# Fitting a nanobody to an Amphi-Trp domain

An arginine stands on a helix of the target, an Amphi-Trp domain-containing protein from Halobellus, directly beside an oppositely charged glutamate. The site around it mixes further arginines with prolines and threonine.

Target sequence: MVAGDNGGADSTPEKDERPDADATSPTRIRSLAVTTTDVVDALEARVRRQRRIVLRVTPPFSGRMRARIHDAGVVDEADTEAGADHDAGHSAASPLSLPPERFVDAPPAYPTVDETEDELRASATTYTRERHQNRHREAVEAWREAVRERLVDSVTIPTETGPHTITVSYLS

Starting nanobody (VHH): EVQLVESGGGLVQAGGSLRLSCAASGSISSAKEMGWYRQAPGKQRVVVASIFRSGSADYSNSVKGRFTISRDNAKNTVYLQMNSLKPEDTAVYYCWLLDSSNAFYWGQGTQVTVSS

Modelled complex:
């Protein structure tokens, strides 16, 4: 059921709770939807030292938002207009860039090609390039599964007013 | 409960370098993330850099290529090497830590002033 609005007429806690919160503030976000695939793909891209891949949330912000994979090394119109590092004297909204590492608890080390080659050469099986490629693919797939098993239910981000915790929902 | 103490701030001419240190009162090896944010007079706090348990690091666009974050788990310390400093980098710099329980800690800050 839709949560009813707070009808309290004169409950003045230590600060006003008027619902005029600035839609440019990430503290408005209470829950964040993201696909499991986007999180795993973003983390893989970062551990392989590819372009800076993040999960991005585009303002205006509200209680339920969607994050999606984004290459932070590419400047686009939303980034230019809002500015990811904007020096706000005035309320210009910036997209929120979320490192994928915040979504995974203690991810395992990413397999290297040298490791999978060494494992194949130490086995009884004769080394071939094709067998190495298959072994490495299997190691990467196992790594991706392990990451999926370690997805967290909430993330905490630093904001200008302090830490803010957001519940995460995964869209398979 | 973790306490964080920043040091290494000071006055430096534009183009110069400083290295900030953030000493933690306990082990940082299990922390999910540590980082730095800064606040210039009259402005909002902005994230500068962060580093994860894995050693992966993120930087804001304004400092990328000039600043380097690193962590030394044996010394329970996080560093921010700041090169090619600009007057726009003038701010109080705060270290922060996110533990495995999503508890967030930060220190009292260290002033960095970059003169032109």
């Amino acid at each position: 059921m839709v949560a009813g609005d707070n009808g309290g007429a004169d409950s003045t806690p230590e600060k006003d709770e008027r619902p005029d919160a600035d839609a440019t503030s990430p503290t408005r976000i209470r829950s964040l939807a993201v696909t499991t695939t986007d999180v795993v793909d973003a983390l893989e891209a970062r551990v392989r030292r590819q372009r800076r891949i993040v999960l991005r949330v585009t303002p205006p912000f509200s209680g339920r938002m969607r994050a999606r994979i984004h290459d932070a090394g590419v400047v686009d119109e939303a980034d230019t207009e809002a500015g990811a590092d904007h020096d706000a004297g005035h309320s210009a909204a910036s997209p929120l860039s979320l490192p994928p590492e915040r979504f995974v608890d203690a991810p395992p080390a990413y397999p290297t090609v040298d490791e999978t080659e060494d494992e194949l050469r130490a086995s009884a099986t004769t080394y071939t390039r094709e067998r190495h490629q298959n072994r490495h693919r299997e190691a990467v797939e196992a790594w991706r599964e392990a990451v999926r098993e370690r997805l967290v239910d909430s993330v905490t981000i630093p904001t200008e007013t302090g830490p803010h915790t957001i519940t995460v929902s995964y869209l398979s | 409960e973790v306490q964080l103490v920043e040091s290494g701030g000071g006055l430096v001419q534009a183009g110069g370098s400083l290295r900030l240190s953030c000493a933690a009162s306990g082990s940082i090896s299990s922390a999910k993330e540590m980082g730095w944010y800064r606040q210039a007079p009259g402005k909002q706090r902005v994230v500068v850099a962060s580093i994860f348990r894995s050693g992966s690091a993120d930087y804001s666009n304004s400092v990328k290529g000039r600043f380097t974050i690193s962590r030394d788990n044996a010394k329970n310390t996080v560093y921010l090497q700041m090169n090619s400093l600009k007057p726009e980098d003038t701010a109080v710099y705060y270290c922060w830590l996110l533990d495995s329980s999503n508890a967030f800690y930060w220190g009292q800050g260290t002033q960095v002033t970059v003169s032109s």

Every verdict on binding here is computed from the interface of a predicted structure, so neither structures nor outcomes are measured. Numbering runs sequentially along each chain, without an antibody scheme. Each mutant is built on the best design so far and compared with it.

## 1. Position 33

The binder's Glu33, in CDR1, lies against target Arg102 and forms a salt bridge with it. What happens with isoleucine in place of Glu33?

The predicted loss is large, and the starting design stays. No reliable pose emerges, plausibly because a hydrocarbon side chain cannot balance the arginine's charge.

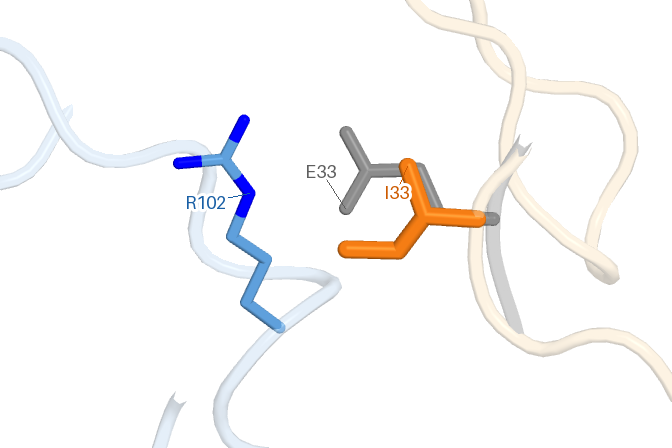
Isoleucine in place of Glu33, laid onto the earlier pose near target Arg102, with the old side chain gray, the new one orange and target residues blue. Here and below, any dashes link polar atoms that lie close in one sampled model; the text follows the consensus of the predictions, so the two can differ.

## 2. Positions 53 and 59

In CDR2, Arg53 grazes target Asp105 and Ala106, while Tyr59 makes a backbone hydrogen bond to target Arg52. What follows from lysine in place of Arg53 and leucine in place of Tyr59?

Predicted binding is about level, and neither substitution is kept. The binder shifts, Lys53 finds no lasting partner, and Leu59 only brushes Arg52. The original side chains appear dispensable here.

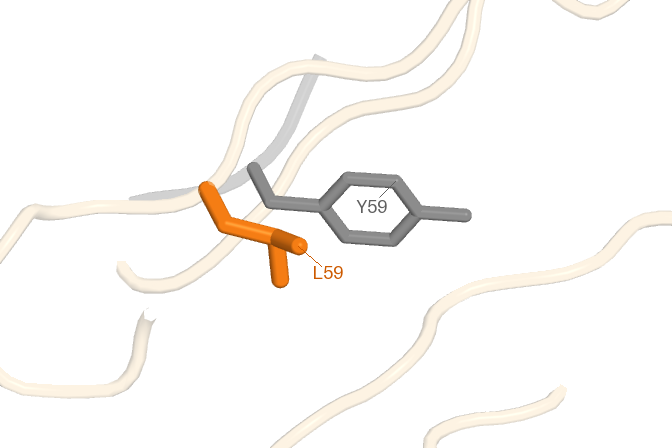
Leucine in place of Tyr59, with no target residue near enough to draw.

## 3. Position 52

Phe52 of CDR2 rests on target Pro99, Glu101 and Arg102. How does leucine in place of Phe52 fare?

It brings a large predicted loss and is dropped. The complex cannot be modelled with confidence. Leucine is hydrophobic too, so the ring's size and flat face probably matter.

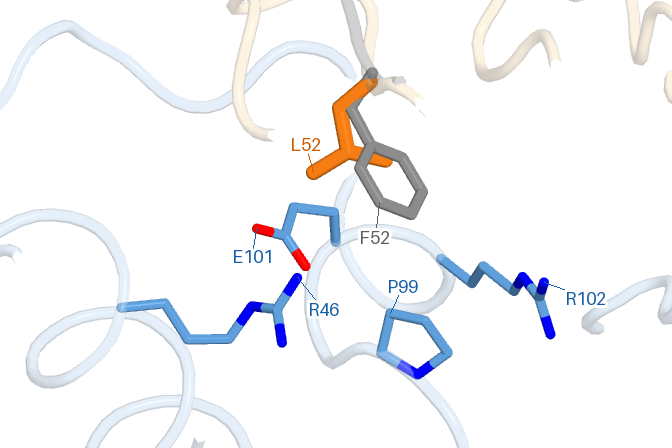
Leucine in place of Phe52, laid onto the earlier pose beside target Pro99, Glu101 and Arg102.

## 4. Position 104

In CDR3, Phe104 lies against target Pro158 and Pro163. What does glutamate in place of Phe104 do?

A predicted loss leaves the starting design ahead. The mutant has no dependable pose; prolines presumably offer a carboxylate little in return for the water it must shed.

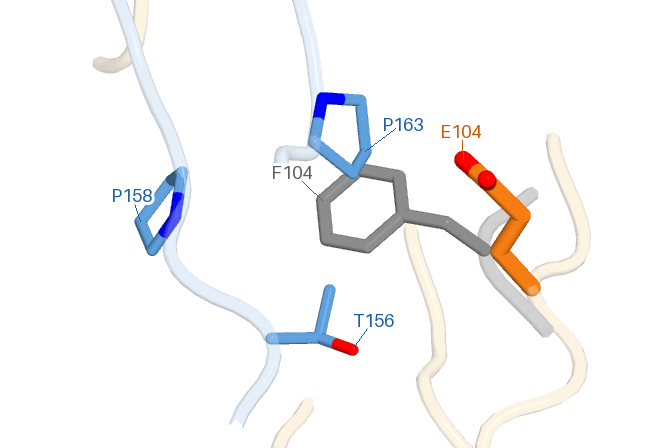
Glutamate in place of Phe104, with target Thr156, Pro158 and Pro163.

## 5. Positions 54 and 59

Ser54 of CDR2 has no regular partner, and Tyr59 has its backbone bond to target Arg52. What comes of asparagine in place of Ser54 and valine in place of Tyr59?

A large predicted gain makes this the best design so far. In a shifted pose, Asn54 skims target Leu43, Val47 and Glu101, Val59 holds no steady contact, and binder Ser56 gains a hydrogen bond to Glu101. That bond may explain the gain, which cannot be assigned to either substitution alone.

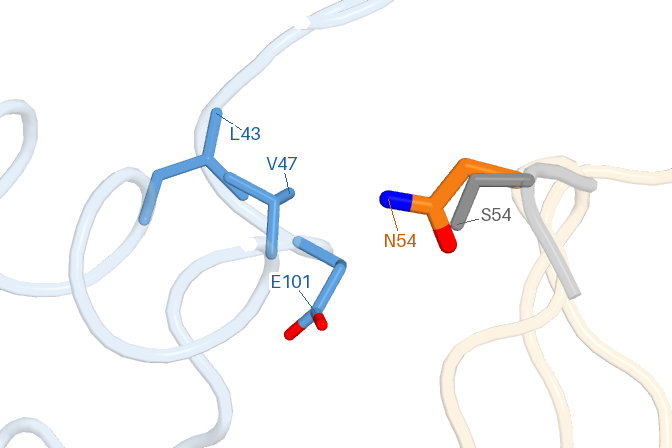
Asparagine in place of Ser54, with target Leu43, Val47 and Glu101.

## 6. Position 56

The binder's Ser56 now hydrogen-bonds to target Glu101. What is the effect of arginine in place of Ser56?

The result is a large predicted loss, so serine stays. No convincing pose is found. Although its charge complements glutamate, arginine may be too long to fit where the small hydroxyl sits.

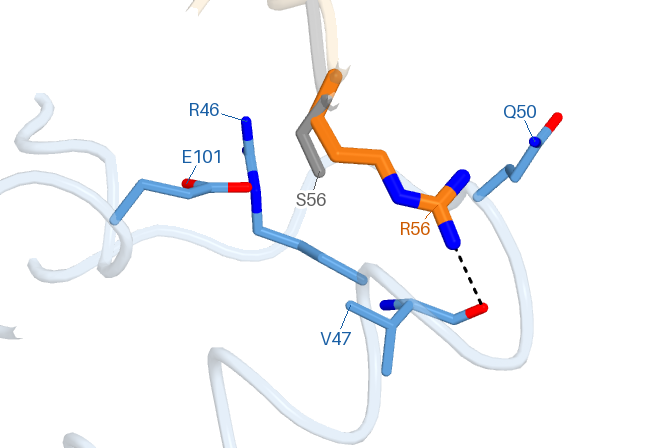
Arginine in place of Ser56, with target Arg46, Val47, Gln50 and Glu101.

## 7. Positions 54 and 58

Binder Asn54 lightly touches target Leu43, Val47 and Glu101, and CDR2's Asp58 forms a salt bridge with target Arg46. What about serine in place of Asn54 and histidine in place of Asp58?

This pair is discarded after a large predicted loss. Neither new residue keeps a partner. As the binder moves, its Ser56 hydrogen-bonds to Arg46 and its Gln44 leaves target Glu160. Losing the salt bridge probably contributes.

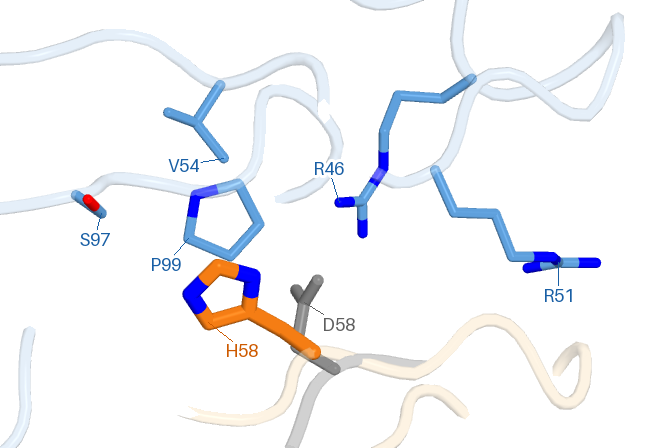
Histidine in place of Asp58, with target Arg46, Arg51 and Pro99.

## 8. Positions 56 and 104

Binder Ser56 bonds to target Glu101, while Phe104 leans on target Pro163. How does the design respond to tryptophan in place of both Ser56 and Phe104?

It shows a predicted loss, and neither is retained. In an altered pose, Trp56 lies against target Arg46, Arg49, Arg51 and Arg52, and Trp104 against target Thr156 and Pro158. The new packing apparently fails to repay the contacts it replaces.

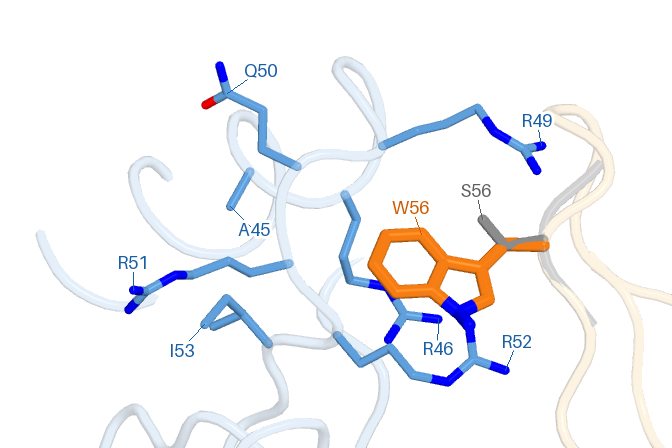
Tryptophan in place of Ser56, with the old binder laid onto the new pose near target Arg46, Arg49, Arg51 and Arg52.

## 9. Positions 52 and 102

Binder Phe52 covers target Pro99, Glu101 and Arg102, and CDR3's Asn102 grazes target Ser154 and Thr156. What results from isoleucine in place of Phe52 and tyrosine in place of Asn102?

A large predicted loss rules the pair out, and the pose is uncertain. Removing the ring at 52 is the likely cause, given mutant 3, though tyrosine may add to it.

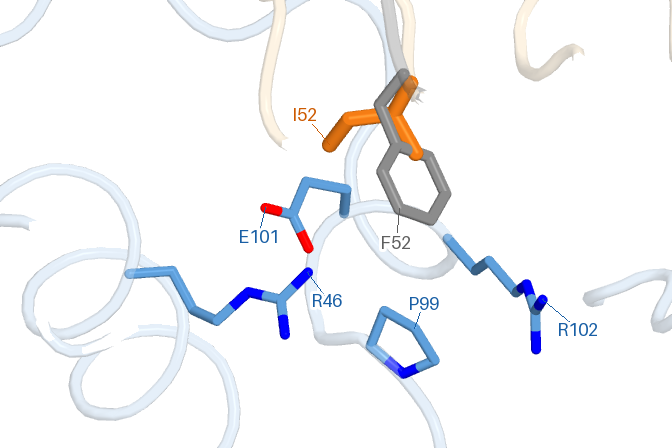
Isoleucine in place of Phe52, laid onto the earlier pose near target Pro99, Glu101 and Arg102.

## 10. Positions 54 and 56

Binder Asn54 brushes target Leu43, Val47 and Glu101, the last of which accepts Ser56's hydrogen bond. Where do serine in place of Asn54 and threonine in place of Ser56 lead?

They lead to a large predicted loss and are dropped. Ser54 has no stable contact, and Thr56 scarcely reaches Glu101. The pose changes, separating binder Val47 and Trp96 from target Pro158, and binder Phe52 from target Arg102. Small CDR2 changes seem able to unseat distant packing.

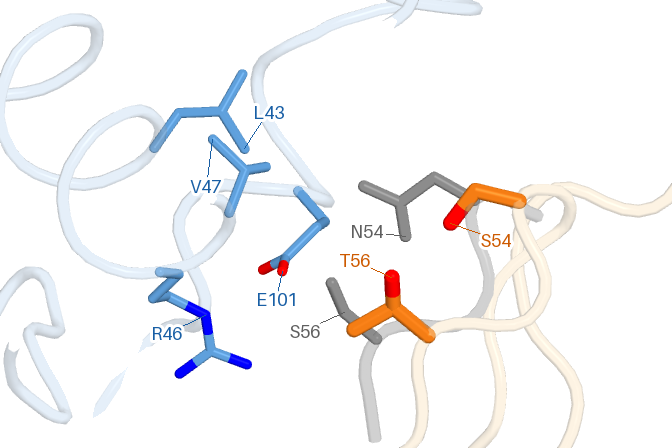
Serine in place of Asn54 and threonine in place of Ser56, with target Leu43, Arg46, Val47 and Glu101.

## 11. Positions 58 and 104

Binder Asp58 pairs with target Arg46, and Phe104 meets target Pro163. What do alanine in place of Asp58 and methionine in place of Phe104 produce?

The outcome is a predicted loss, so mutant 5 stands. With the binder repositioned, Ala58 just grazes target Arg46 and Pro99, while Met104 lies on target Pro158 and Pro163. Since packing at 104 survives, the missing salt bridge is the likelier cause.

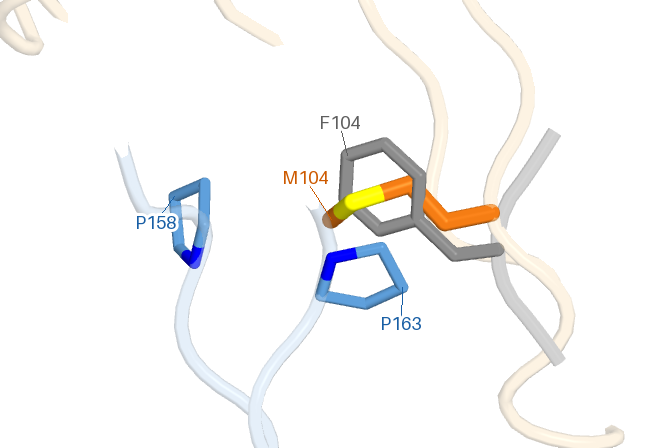
Methionine in place of Phe104, with target Pro158 and Pro163.

## 12. Position 58

Binder Asp58 forms its salt bridge with target Arg46. What changes with glutamate in place of Asp58?

There is a predicted gain, and this becomes the best design so far. Glu58 keeps the bridge and also rests on target Pro99, while a shift brings framework Asn61 against target Glu81. The extra methylene probably adds useful reach while preserving the charge.

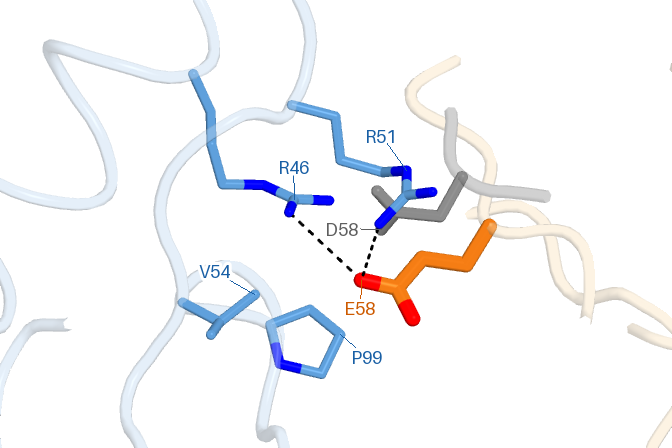
Glutamate in place of Asp58, with target Arg46 and Pro99.

## 13. Positions 33 and 59

Binder Glu33 bridges to target Arg102, whereas Val59 has no consistent contact. How do aspartate in place of Glu33 and aspartate in place of Val59 fare?

Both are set aside with a large predicted loss. No trustworthy pose remains to explain it. The shorter acid may miss Arg102, or the added charge at 59 may disturb CDR2.

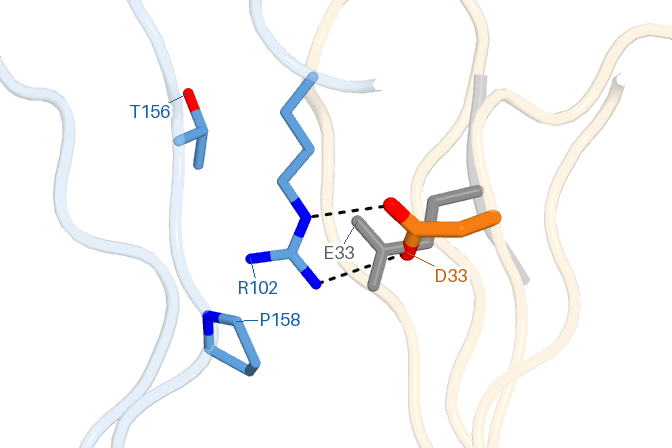
Aspartate in place of Glu33, with target Arg102, Thr156 and Pro158.

## 14. Position 104

In the best design so far, Phe104 sits against target Pro163. What does glutamate in place of Phe104 do in this setting?

Here the predicted loss is large, and phenylalanine stays. Glu104 still meets Pro163, but the binder shifts and its Val47 leaves target Pro158. A charge seems poorly suited to this nonpolar patch even when contact persists.

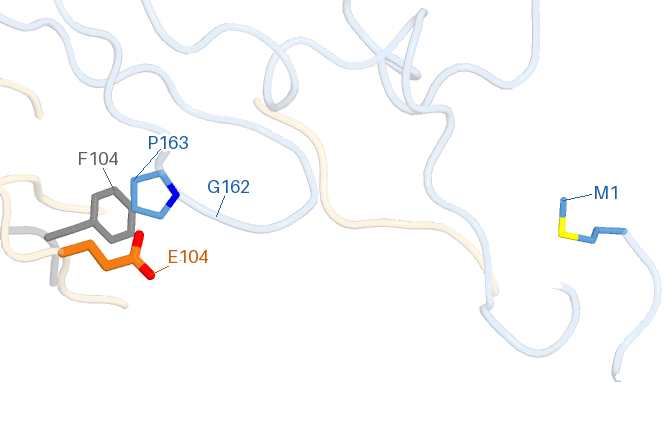
Glutamate in place of Phe104, with target Met1, Gly162 and Pro163.

## 15. Position 52

Binder Phe52 still spans target Pro99, Glu101 and Arg102. What happens with isoleucine in place of Phe52 alone?

By itself it causes a large predicted loss and is rejected. As with leucine, no credible pose appears, suggesting that a branched aliphatic side chain cannot stand in for this ring.

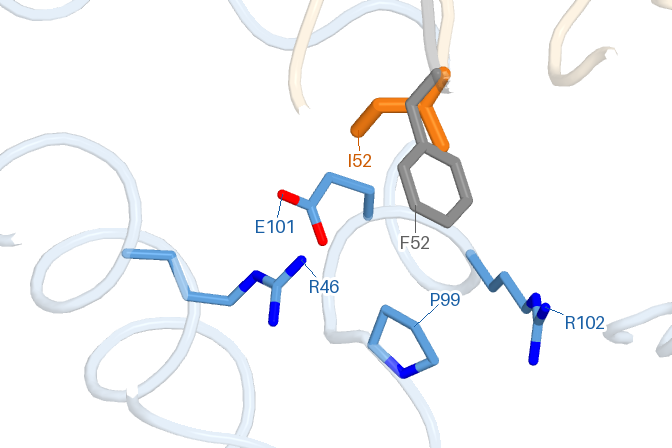
Isoleucine in place of Phe52, laid onto the earlier pose beside target Arg46, Pro99, Glu101 and Arg102.

## 16. Positions 57 and 104

CDR2's Ala57 lightly touches target Arg46, and Phe104 rests on target Pro163. What follows from leucine in place of both Ala57 and Phe104?

A predicted gain carries both forward. Leu57 makes a backbone hydrogen bond to Arg46, and Leu104 nestles against target Pro158, Gly162 and Pro163.

In the adjusted pose, binder Tyr37 and Asn61 hydrogen-bond to the backbones of target Pro158 and Ala72, respectively, and binder Asn102 meets target Thr156. Binder Val47 leaves Pro158, and Asn61 leaves target Glu81. Better overall seating may be responsible, but the substitutions' shares cannot be separated.

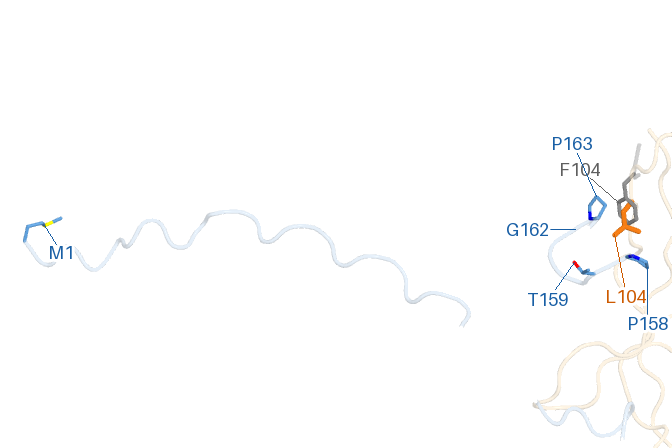
Leucine in place of Phe104, with target Pro158, Gly162 and Pro163.

## 17. Positions 58 and 59

Binder Glu58 now forms salt bridges with target Arg46 and Arg52 and lies against Arg52 and Pro99; binder Val59 grazes Arg52. What comes of aspartate in place of Glu58 and tyrosine in place of Val59?

The pair gives a predicted loss and is not kept. Asp58 bridges to and rests on both arginines, and Tyr59 makes a backbone bond to Arg52. However, the binder moves, its Phe52 leaves target Arg102, and its Leu57 loses the bond to Arg46. The shorter acid may force a poorer fit, consistent with mutant 12.

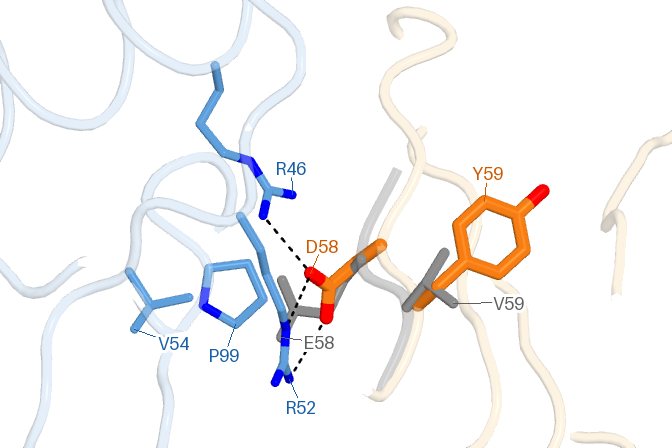
Aspartate in place of Glu58 and tyrosine in place of Val59, with target Arg46, Arg52, Val54 and Pro99.

## What the target wants

The best design overall is mutant 16, a large predicted gain over the start, with a confidently modelled interface. It carries Asn54, Leu57, Glu58, Val59 and Leu104.

Final sequence: EVQLVESGGGLVQAGGSLRLSCAASGSISSAKEMGWYRQAPGKQRVVVASIFRNGSLEVSNSVKGRFTISRDNAKNTVYLQMNSLKPEDTAVYYCWLLDSSNALYWGQGTQVTVSS

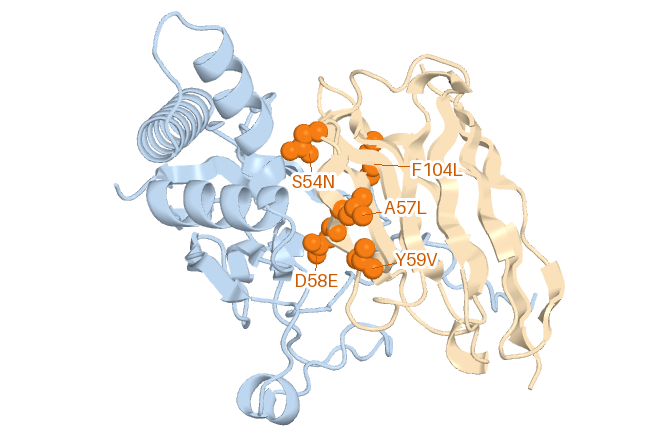
The final complex, with the target pale blue, the binder pale orange and side chains that differ from the start as orange spheres.

The predictions favor acids facing the target's arginines: binder Glu33 for Arg102, and glutamate over aspartate at 58 for Arg46 and Arg52. They also favor an aromatic Phe52 across target Pro99, Glu101 and Arg102, and a small Ser56 bonding to Glu101. Binder Asn54, Leu57 and Val59 belong to favored combinations, though none is tested alone.

Along target Thr156, Pro158 and Pro163, the models prefer hydrophobic packing, supplied by binder Trp96, Leu98 and Leu104. They disfavor an acid at 104, aliphatic replacements at 52, bulky residues at 56, and removal of the negative charge at 33 or 58.